# Substitutions in a nanobody against acetyltransferase YpeA

The target is the bacterial acetyltransferase YpeA: MPIREFCMADYTSVLALWQDAGLELNPSDSFEGLQKKLERDPDLFLVVEEDGQILGALLAGYDGRRGWLYHMAIHPFGQGQGWGKRMLEELEARLKAKGCQKLNLLIEPSYTGAQDFFERLGYRCDELIFMEKWLD

The starting nanobody, numbered sequentially along its chain, is: DVQLVESGGGLVQAGGSLRLSCAASGFTLSSYSMYWGRQAPGKGREWVSGIYRANGDLAYASSVKGRFTISRDNAKNTLYLQMNNLKPEDTALYYCARVDWGILNSKIYWGQGTQVTVSS

Predicted structure:
């Protein structure tokens, strides 16, 4: 199975994948930011690699209460082969092994196809107000 | 009206070179992720090379890395694949593609393809 943990040698390829997929990236997605992320939850940062090419990447975390999916994208040439489902199944199994009972994510409204994808996999859309504040 | 027209295929001896072209119309080529794929007889389509839209990085399948070079000419709105040191296993119908990325549901616009045949 070509699903494995991310390592920093993958940084440029994974960043390019996320950028082309249209994900909003921020300073925590810098080289240094991802390096810090690996120190915390290296087993929750997954890639699909085939023939030396990154075909998918998924960044998640567990804060001791909930799992969180932050970034996920599949390379166009890997789409339609079930890699999104397979990556999520692996993430869910790893979170379960940590005692996590719920996985959360936020979907930008412009990603409406993403909502259908997750709902088909048993995810539920909650009616909540999301609030944020930058801590400078 | 997105159109991609590949050309430059043909018959070549092993070790030889070809340059494929993909003329794009109906859109500005440099504004999209652009790819070359190929399909050998009786096999599925496989990825060959691409240019990422956001940062312009070039990517190659391991089977062609070091032998093939993707490039583009924005003035001619044309994508290229320079293929060197060709092998019989490179025989395939080669396709140009424009990719409209989604997170999980990209839309791919394929050209008609140009045949490359490498004789031993």
């Amino acid at each position: 199975m070509p699903i494995r943990e991310f390592c920093m040698a993958d940084y440029t390829s994974v960043l390019a994948l996320w950028q082309d997929a249209g994900l909003e990236l921020n300073p925590s997605d810098s080289f240094e930011g991802l390096q810090k992320k690996l120190e915390r939850d290296p087993d929750l940062f997954l890639v699909v690699e085939e023939d030396g090419q990154i075909l998918g990447a998924l960044l998640a975390g567990y804060d001791g209460r909930r799992g969180w999916l932050y970034h996920m994208a599949i390379h166009p040439f890997g789409q339609g082969q079930g890699w999104g489902k397979r990556m999520l199944e692996e993430l869910e199994a790893r979170l379960k092994a940590k005692g996590c009972q719920k996985l959360n994510l936020l979907i930008e409204p412009s990603y409406t196809g993403a909502q259908d994808f997750f709902e088909r996999l048993g995810y539920r859309c909650d009616e909540l107000i999301f609030m944020e504040k930058w801590l400078d | 009206d997105v159109q991609l027209v590949e050309s430059g295929g043909g018959l070549v001896q092993a070790g030889g070179s070809l340059r494929l072209s993909c003329a794009a119309s109906g859109f500005t080529l440099s504004s999209y992720s652009m790819y070359w794929g190929r399909q050998a007889p009786g096999k599925g389509r496989e990825w060959v090379s691409g240019i990422y839209r956001a940062n312009g990085d070039l990517a190659y399948a391991s089977s062609v890395k070091g032998r093939f070079t993707i490039s583009r000419d924005n003035a001619k709105n044309t994508l290229y694949l320079q293929m060197n040191n060709l092998k019989p296993e490179d025989t395939a119908l080669y396709y140009c593609a424009r990719v409209d990325w989604g997170i999980l549901n990209s839309k791919i616009y394929w050209g008609q393809g140009t045949q490359v045949t490498v004789s031993s």

All structures and outcomes here are computational predictions of the interface, not measurements.

## Ser33Ala + Ile103Asn + Ile108Thr

What is the predicted binding outcome of Ser33Ala + Ile103Asn + Ile108Thr? A reduction. In the starting binder, Ser33 hydrogen-bonds to target Asp20, Ile103 rests against target Leu23, Ala73 and Tyr111, and Ile108 meets target Pro76. The mutant cannot be placed reliably. Putting polar side chains on largely nonpolar surfaces may be costly, but no substitution can be singled out.

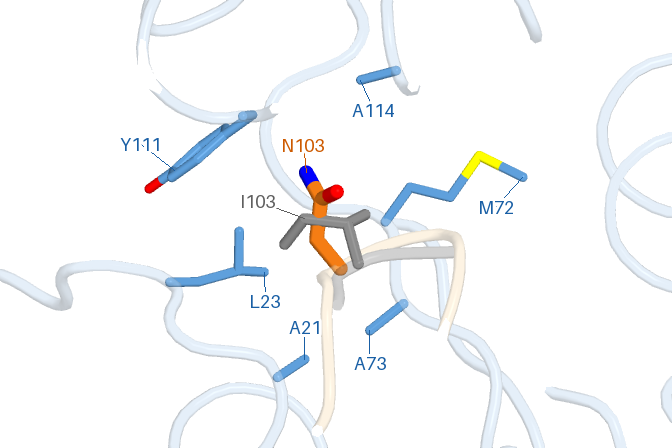
Ile103Asn near target Leu23, Ala73 and Tyr111, with the old side chain gray, the new one orange and target residues blue. These views use one predicted model apiece and draw its polar contacts as dashes; some don't hold up in repeat predictions, and the text doesn't count them.

## Ile103Pro

In the model, does Ile103Pro tighten or loosen the complex? It tightens it. At this position in the CDR3 loop, proline keeps the contacts with target Leu23, Ala73 and Tyr111 and the backbone hydrogen bond to target Ile74. Next door, binder Leu104 gains target Ala114 and Phe118. The rigid ring may hold the loop in a favorable shape. This mutant becomes the running best.

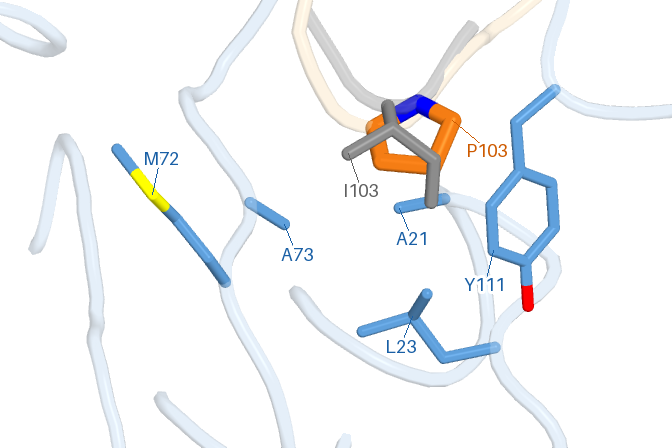
Ile103Pro beside target Leu23, Ala73 and Tyr111.

## Trp101Leu

After Trp101Leu, how well is the nanobody expected to bind? Far less well than before. Trp101, in CDR3, spans target Leu17, Asp20, Ala21, His75 and Pro76, and with leucine no dependable complex emerges. Being hydrophobic is apparently not enough here, and a short, branched side chain may lack the reach or shape to fit.

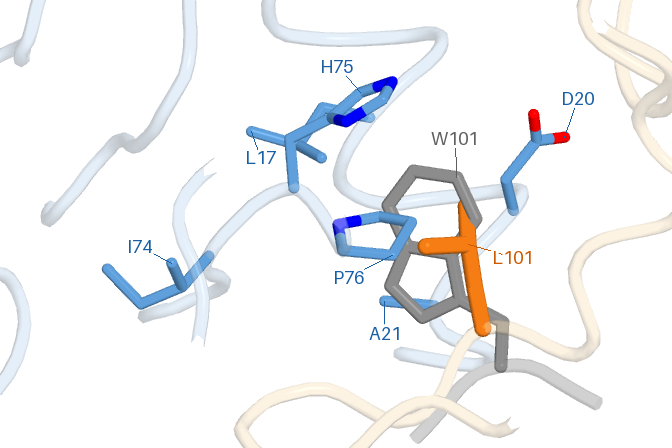
Trp101Leu among target Leu17, Asp20, Ala21, His75 and Pro76.

## Ala54His + Trp101Leu + Ile108Phe

Is Ala54His + Trp101Leu + Ile108Phe predicted to be the better binder? No, it is predicted to be far worse. In the running best, Ala54 in CDR2 touches target Gln19 and hydrogen-bonds through its backbone to target Asp20, while Ile108 only grazes target Phe77. The mutant's placement is uncertain. Leucine at 101 is damaging on its own, so we learn little about the other substitutions.

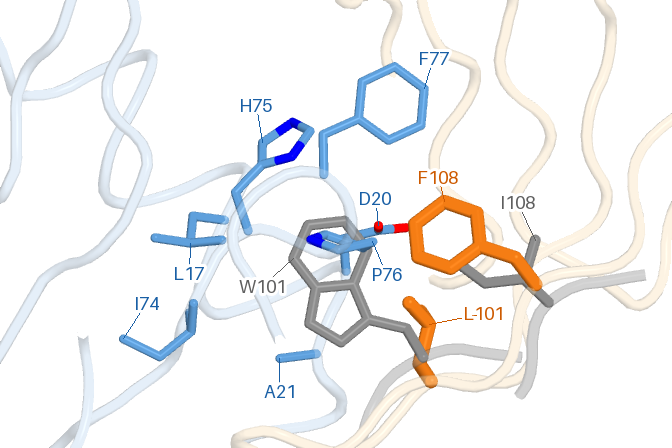
Trp101Leu and Ile108Phe with target Leu17, Asp20, Pro76 and Phe77.

## Arg53Gly + Trp101Phe + Asn105Arg

What does Arg53Gly + Trp101Phe + Asn105Arg do to predicted binding? It brings a large reduction. Binder Arg53 lies against target Asp20 and hydrogen-bonds to the target backbone at Gln19 and Asp20, whereas binder Asn105 has only glancing contacts. Glycine removes that arginine side chain and may loosen CDR2, just as the ring at 101 shrinks. Without a trustworthy structure, the cause stays open.

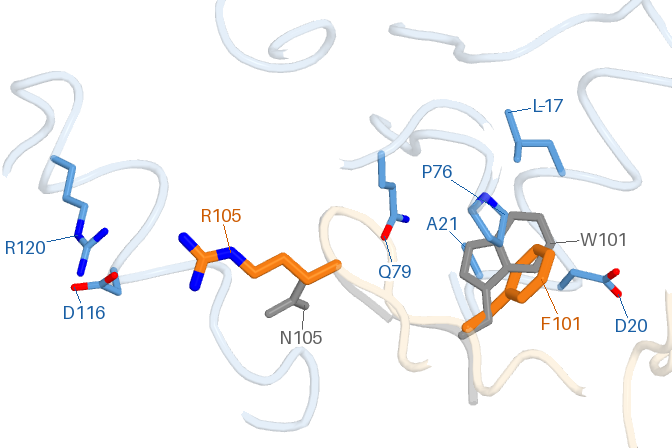
Trp101Phe and Asn105Arg with target Asp20, Pro76, Gln79 and Asp116.

## Pro103Val

Does Pro103Val tighten or loosen the modelled complex? It loosens it. Valine could in principle cover target Leu23, Ala73 and Tyr111, as proline does, but the mutant finds no convincing position. Proline outperforms both isoleucine and valine, which suggests that its backbone constraint matters beyond its nonpolar surface.

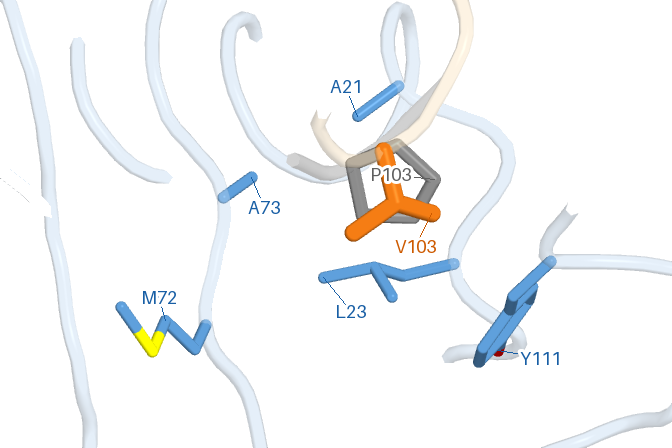
Pro103Val next to target Leu23, Ala73 and Tyr111.

## Arg53Lys + Trp101Phe + Gly102Ser

After Arg53Lys + Trp101Phe + Gly102Ser, how well is the nanobody predicted to bind? About as well as before. In the binder, Lys53 keeps its packing and backbone hydrogen bond with target Asp20, though arginine's bonds to the target backbone go. Phe101 retains tryptophan's partners except target His75, and Ser102 preserves the backbone bond to target Gln79. These conservative changes are tolerated together, but are not carried forward.

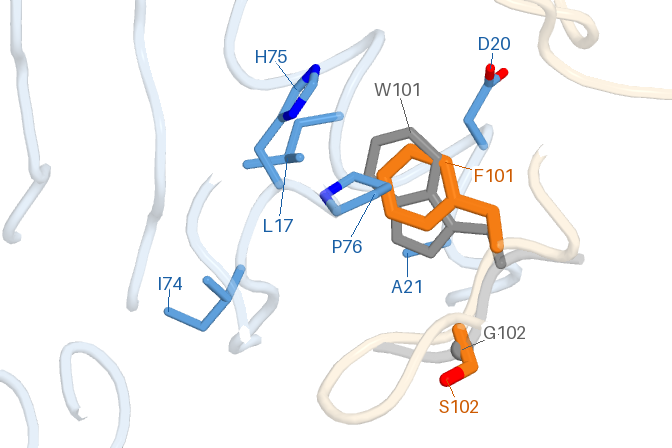
Trp101Phe and Gly102Ser near target Leu17, Asp20, Ala21 and Pro76.

## Trp101Met

Is the Trp101Met mutant predicted to be the better binder? Yes, by a wide margin. Methionine sits against target Asp20, Ala21 and Pro76, a smaller footprint than tryptophan's. Around it, binder Tyr35, Tyr52 and Ala59 gain target Pro76, Leu17 and Phe77, respectively. Binder Val99 and Ser106 leave target Pro76, and binder Trp47 leaves target Gln53.

A flexible, unbranched chain may fit where leucine cannot, while letting its neighbors settle better than an aromatic ring does. Met101 joins Pro103 in the running best.

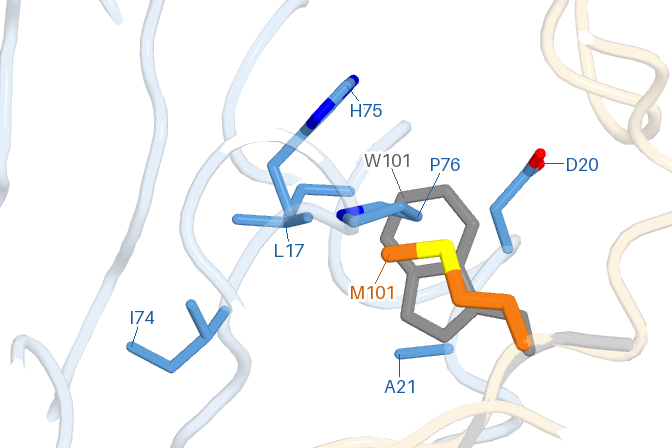
Trp101Met among target Leu17, Asp20, Ala21, His75 and Pro76.

## Gly102Phe

What is the computed binding outcome of Gly102Phe? A large reduction. The binder's backbone hydrogen bond to target Gln79 disappears, and the new ring merely brushes target Ala21, Ile74 and Gln79. The surrounding contact changes that came with Met101 also reverse, suggesting that bulk here shifts how the nanobody sits.

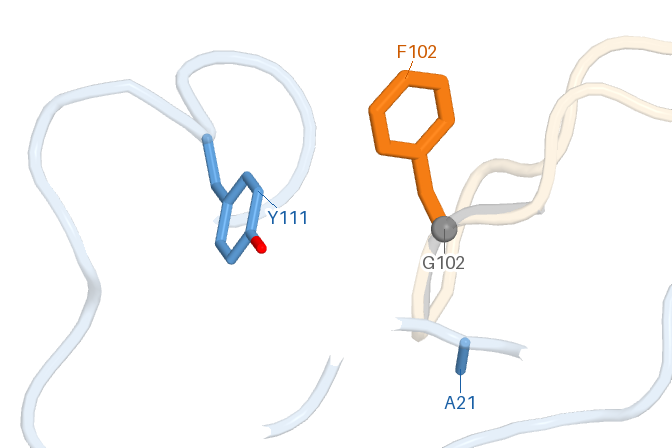
Gly102Phe near target Ala21 and Tyr111.

## Gly50Lys + Asp57Leu + Gly102Ser

In the model, does Gly50Lys + Asp57Leu + Gly102Ser tighten or loosen the complex? It loosens it greatly. In the running best, CDR2 residues Gly50 and Asp57 lightly touch target Phe77 and Ala16, respectively. The mutant has no reliable bound structure. Since Ser102 is tolerated in another combination, crowding by a long, charged lysine at 50 is plausible, though untested alone.

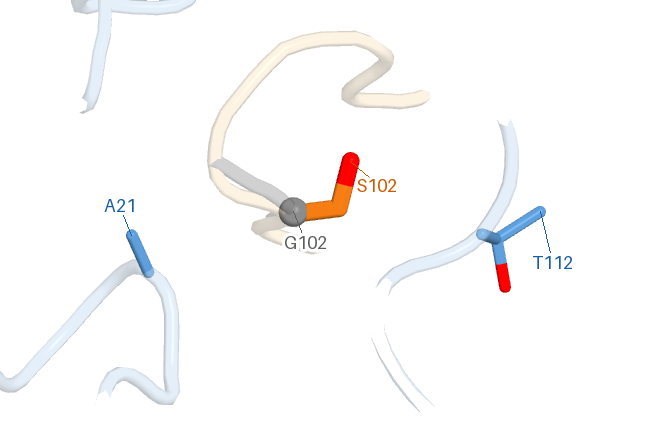
Gly102Ser near target Ala21 and Thr112.

## Ser33Ala + Leu104Val + Asn105Arg

After Ser33Ala + Leu104Val + Asn105Arg, how well is the nanobody expected to bind? Probably better than before. Where asparagine only skims the surface, binder Arg105 lies on target Gly113 and forms a salt bridge with target Asp116. Binder Val104 keeps target Ala114 and Phe117 but releases Met72, and framework Trp47 gains target Pro76.

Meanwhile, Ala33 in CDR1 gives up the hydrogen bond to target Asp20, and binder Pro103 loses target Ala73. The salt bridge may outweigh these losses, although its effect is not isolated. All three substitutions enter the running best.

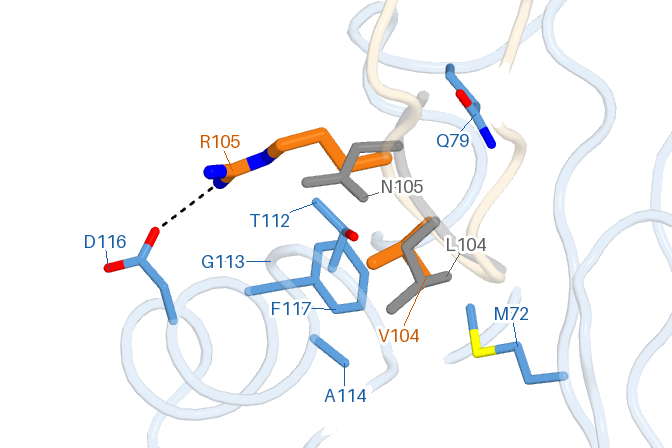
Leu104Val and Asn105Arg with target Met72, Gly113, Ala114, Asp116 and Phe117.

## Met101Phe + Val104Leu + Arg105Lys

Is Met101Phe + Val104Leu + Arg105Lys predicted to bind better? No, far worse. Binder Phe101 touches the same residues as methionine, which by now include target Leu17, and binder Leu104 adds target Met72 and Phe118. Lysine keeps the positive charge, yet loses the salt bridge to target Asp116 and the packing on Gly113. That loss, a stiffer side chain at 101, or both may outweigh the added contacts.

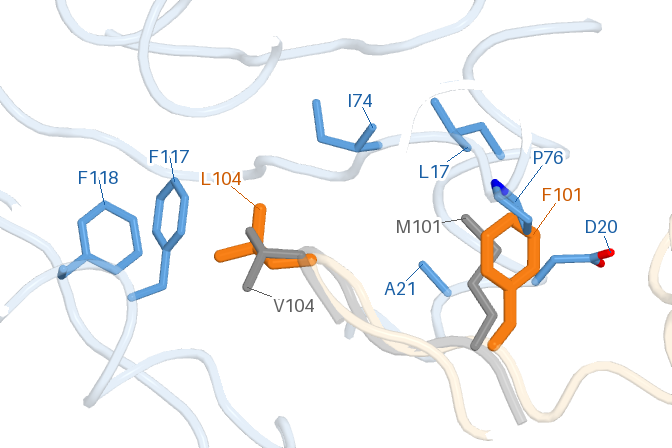
Met101Phe and Val104Leu with target Leu17, Asp20, Pro76, Phe117 and Phe118.

## Asn55Phe + Gly102Tyr + Arg105Leu

What happens to predicted binding with Asn55Phe + Gly102Tyr + Arg105Leu? It falls sharply. Binder position 55 stays at the fringe of the interface. Tyr102 trades the backbone bond to target Gln79 for contact with target Thr112, and Leu105 still meets target Gly113 but has no charge to pair with Asp116. Framework Lys65 also loses its bond to target Asp51. The added bulk seems a poor replacement for these polar links.

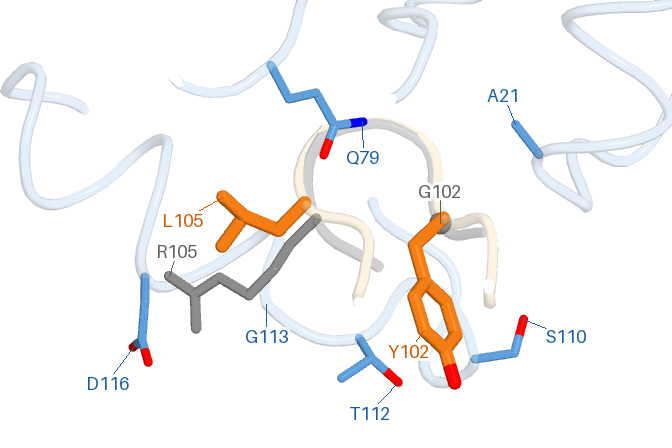
Gly102Tyr and Arg105Leu with target Gln79, Thr112, Gly113 and Asp116.

## Asp57Leu

Does Asp57Leu tighten or loosen the computed complex? It loosens it. Aspartate hardly reaches target Ala16, while leucine settles against target Thr12 and Ser13. Elsewhere, binder Tyr35 and Trp47 lose their hold on target Pro76, including a hydrogen bond from Trp47, as binder Val99 and Ser106 move onto it. A new contact at the edge may pull the center out of its preferred fit.

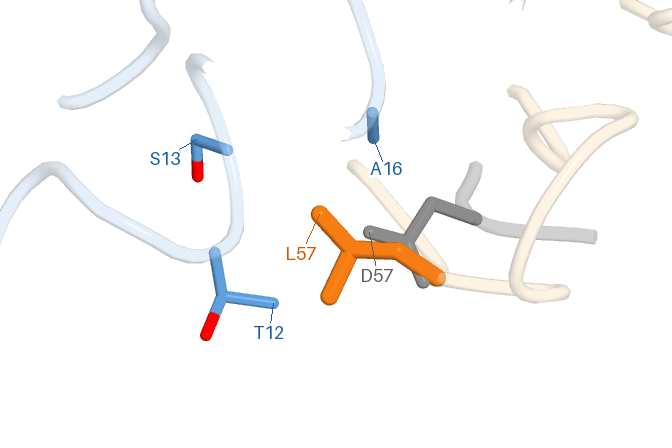
Asp57Leu beside target Thr12, Ser13 and Ala16.

## Ser31Asp + Val104Leu + Arg105Lys

After Ser31Asp + Val104Leu + Arg105Lys, how well is the nanobody predicted to bind? Less well than before. Position 31 in CDR1 makes no lasting contact in either form, and binder Leu104 regains target Met72. Lysine again misses target Gly113 and Asp116, and framework Tyr60 loses its backbone bond to target Gln53. Arginine's longer reach and broad guanidinium group may suit this spot better than lysine's amine.

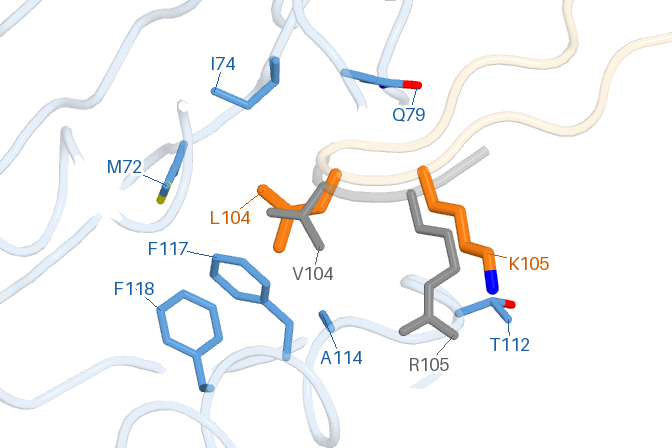
Val104Leu and Arg105Lys with target Met72, Gln79, Ala114 and Phe117.

## Gly102Phe alongside Ala33, Val104 and Arg105

Is Gly102Phe predicted to give a better binder in the present background? No, a far worse one. The ring now rests on target Thr112, but the backbone bond to target Gln79 is lost, and binder Tyr35 and Trp47 let go of target Pro76. Every mutant with an aromatic residue at 102 loses that backbone bond, which suggests the loop needs a small residue to make it.

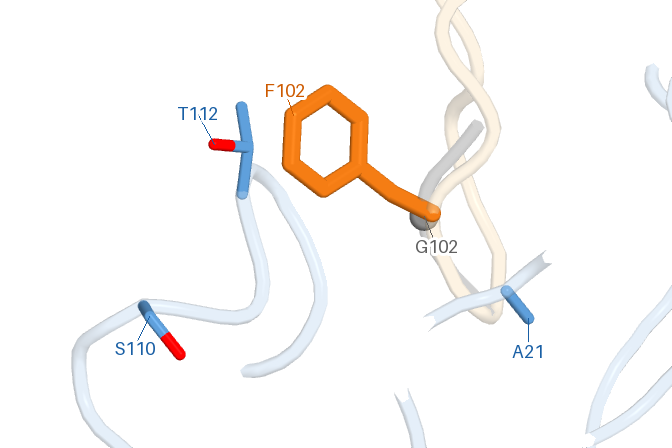
Gly102Phe near target Ala21, Ser110 and Thr112.

## Arg53Ser + Met101Trp + Val104Leu

What is the predicted binding outcome of Arg53Ser + Met101Trp + Val104Leu? A large reduction. In the binder, Ser53 hydrogen-bonds to target Asp20 but drops the bond to target Gln19. Trp101 adds target His75 and a hydrogen bond to the backbone of target Ile74, and Leu104 adds target Met72 and Phe118. However, binder Trp47 leaves target Pro76, and binder Arg105 lifts off target Gly113. The result agrees with the earlier preference for methionine over tryptophan, though the other substitutions may contribute.

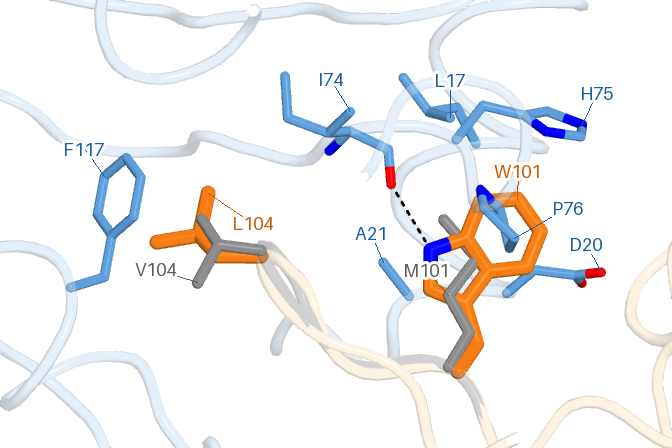
Met101Trp and Val104Leu with target Asp20, Ile74, His75, Pro76 and Phe117.

## Ser33Ala + Trp101Met + Ile103Pro + Leu104Val + Asn105Arg

The best design overall carries these five substitutions. Its interface is modelled with confidence, and it is predicted to bind far better than the starting nanobody.

Its sequence is: DVQLVESGGGLVQAGGSLRLSCAASGFTLSSYAMYWGRQAPGKGREWVSGIYRANGDLAYASSVKGRFTISRDNAKNTLYLQMNNLKPEDTALYYCARVDMGPVRSKIYWGQGTQVTVSS

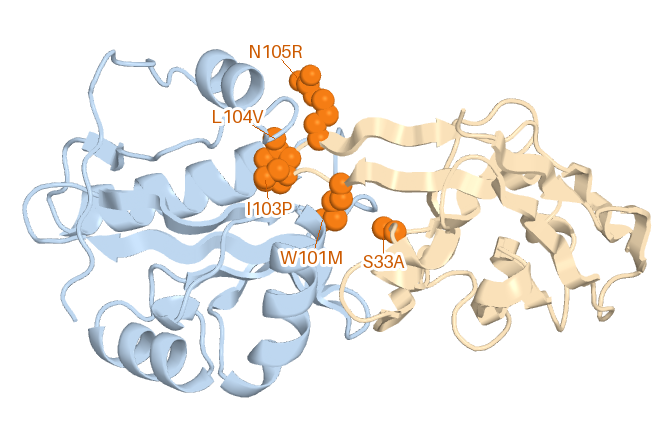
The whole final complex, with the target pale blue, the binder pale orange and side chains that differ from the start as orange spheres.

So what does YpeA want from a binder? In CDR3, the predictions favor flexible methionine at 101 against target Leu17, Asp20, Ala21 and Pro76, a small residue at 102 whose backbone reaches target Gln79, and proline at 103 against target Leu23 and Tyr111. They also favor, as a group, valine at 104 on target Ala114 and Phe117, arginine at 105 paired with target Asp116, and alanine at 33 in CDR1.

Beyond CDR3, the aromatic binder residues Tyr35, Trp47 and Tyr52 cover the target stretch from His75 to Phe77, while binder Arg53 and Ala54 hold target Gln19 and Asp20.

The predictions disfavor leucine or a return to tryptophan at 101, aromatic rings at 102, valine at 103 and leucine at 57, along with every tested combination that replaces Arg105. In these models, a new contact is a poor bargain when it comes at the cost of the existing fit around target Pro76, Gln79 or Asp116.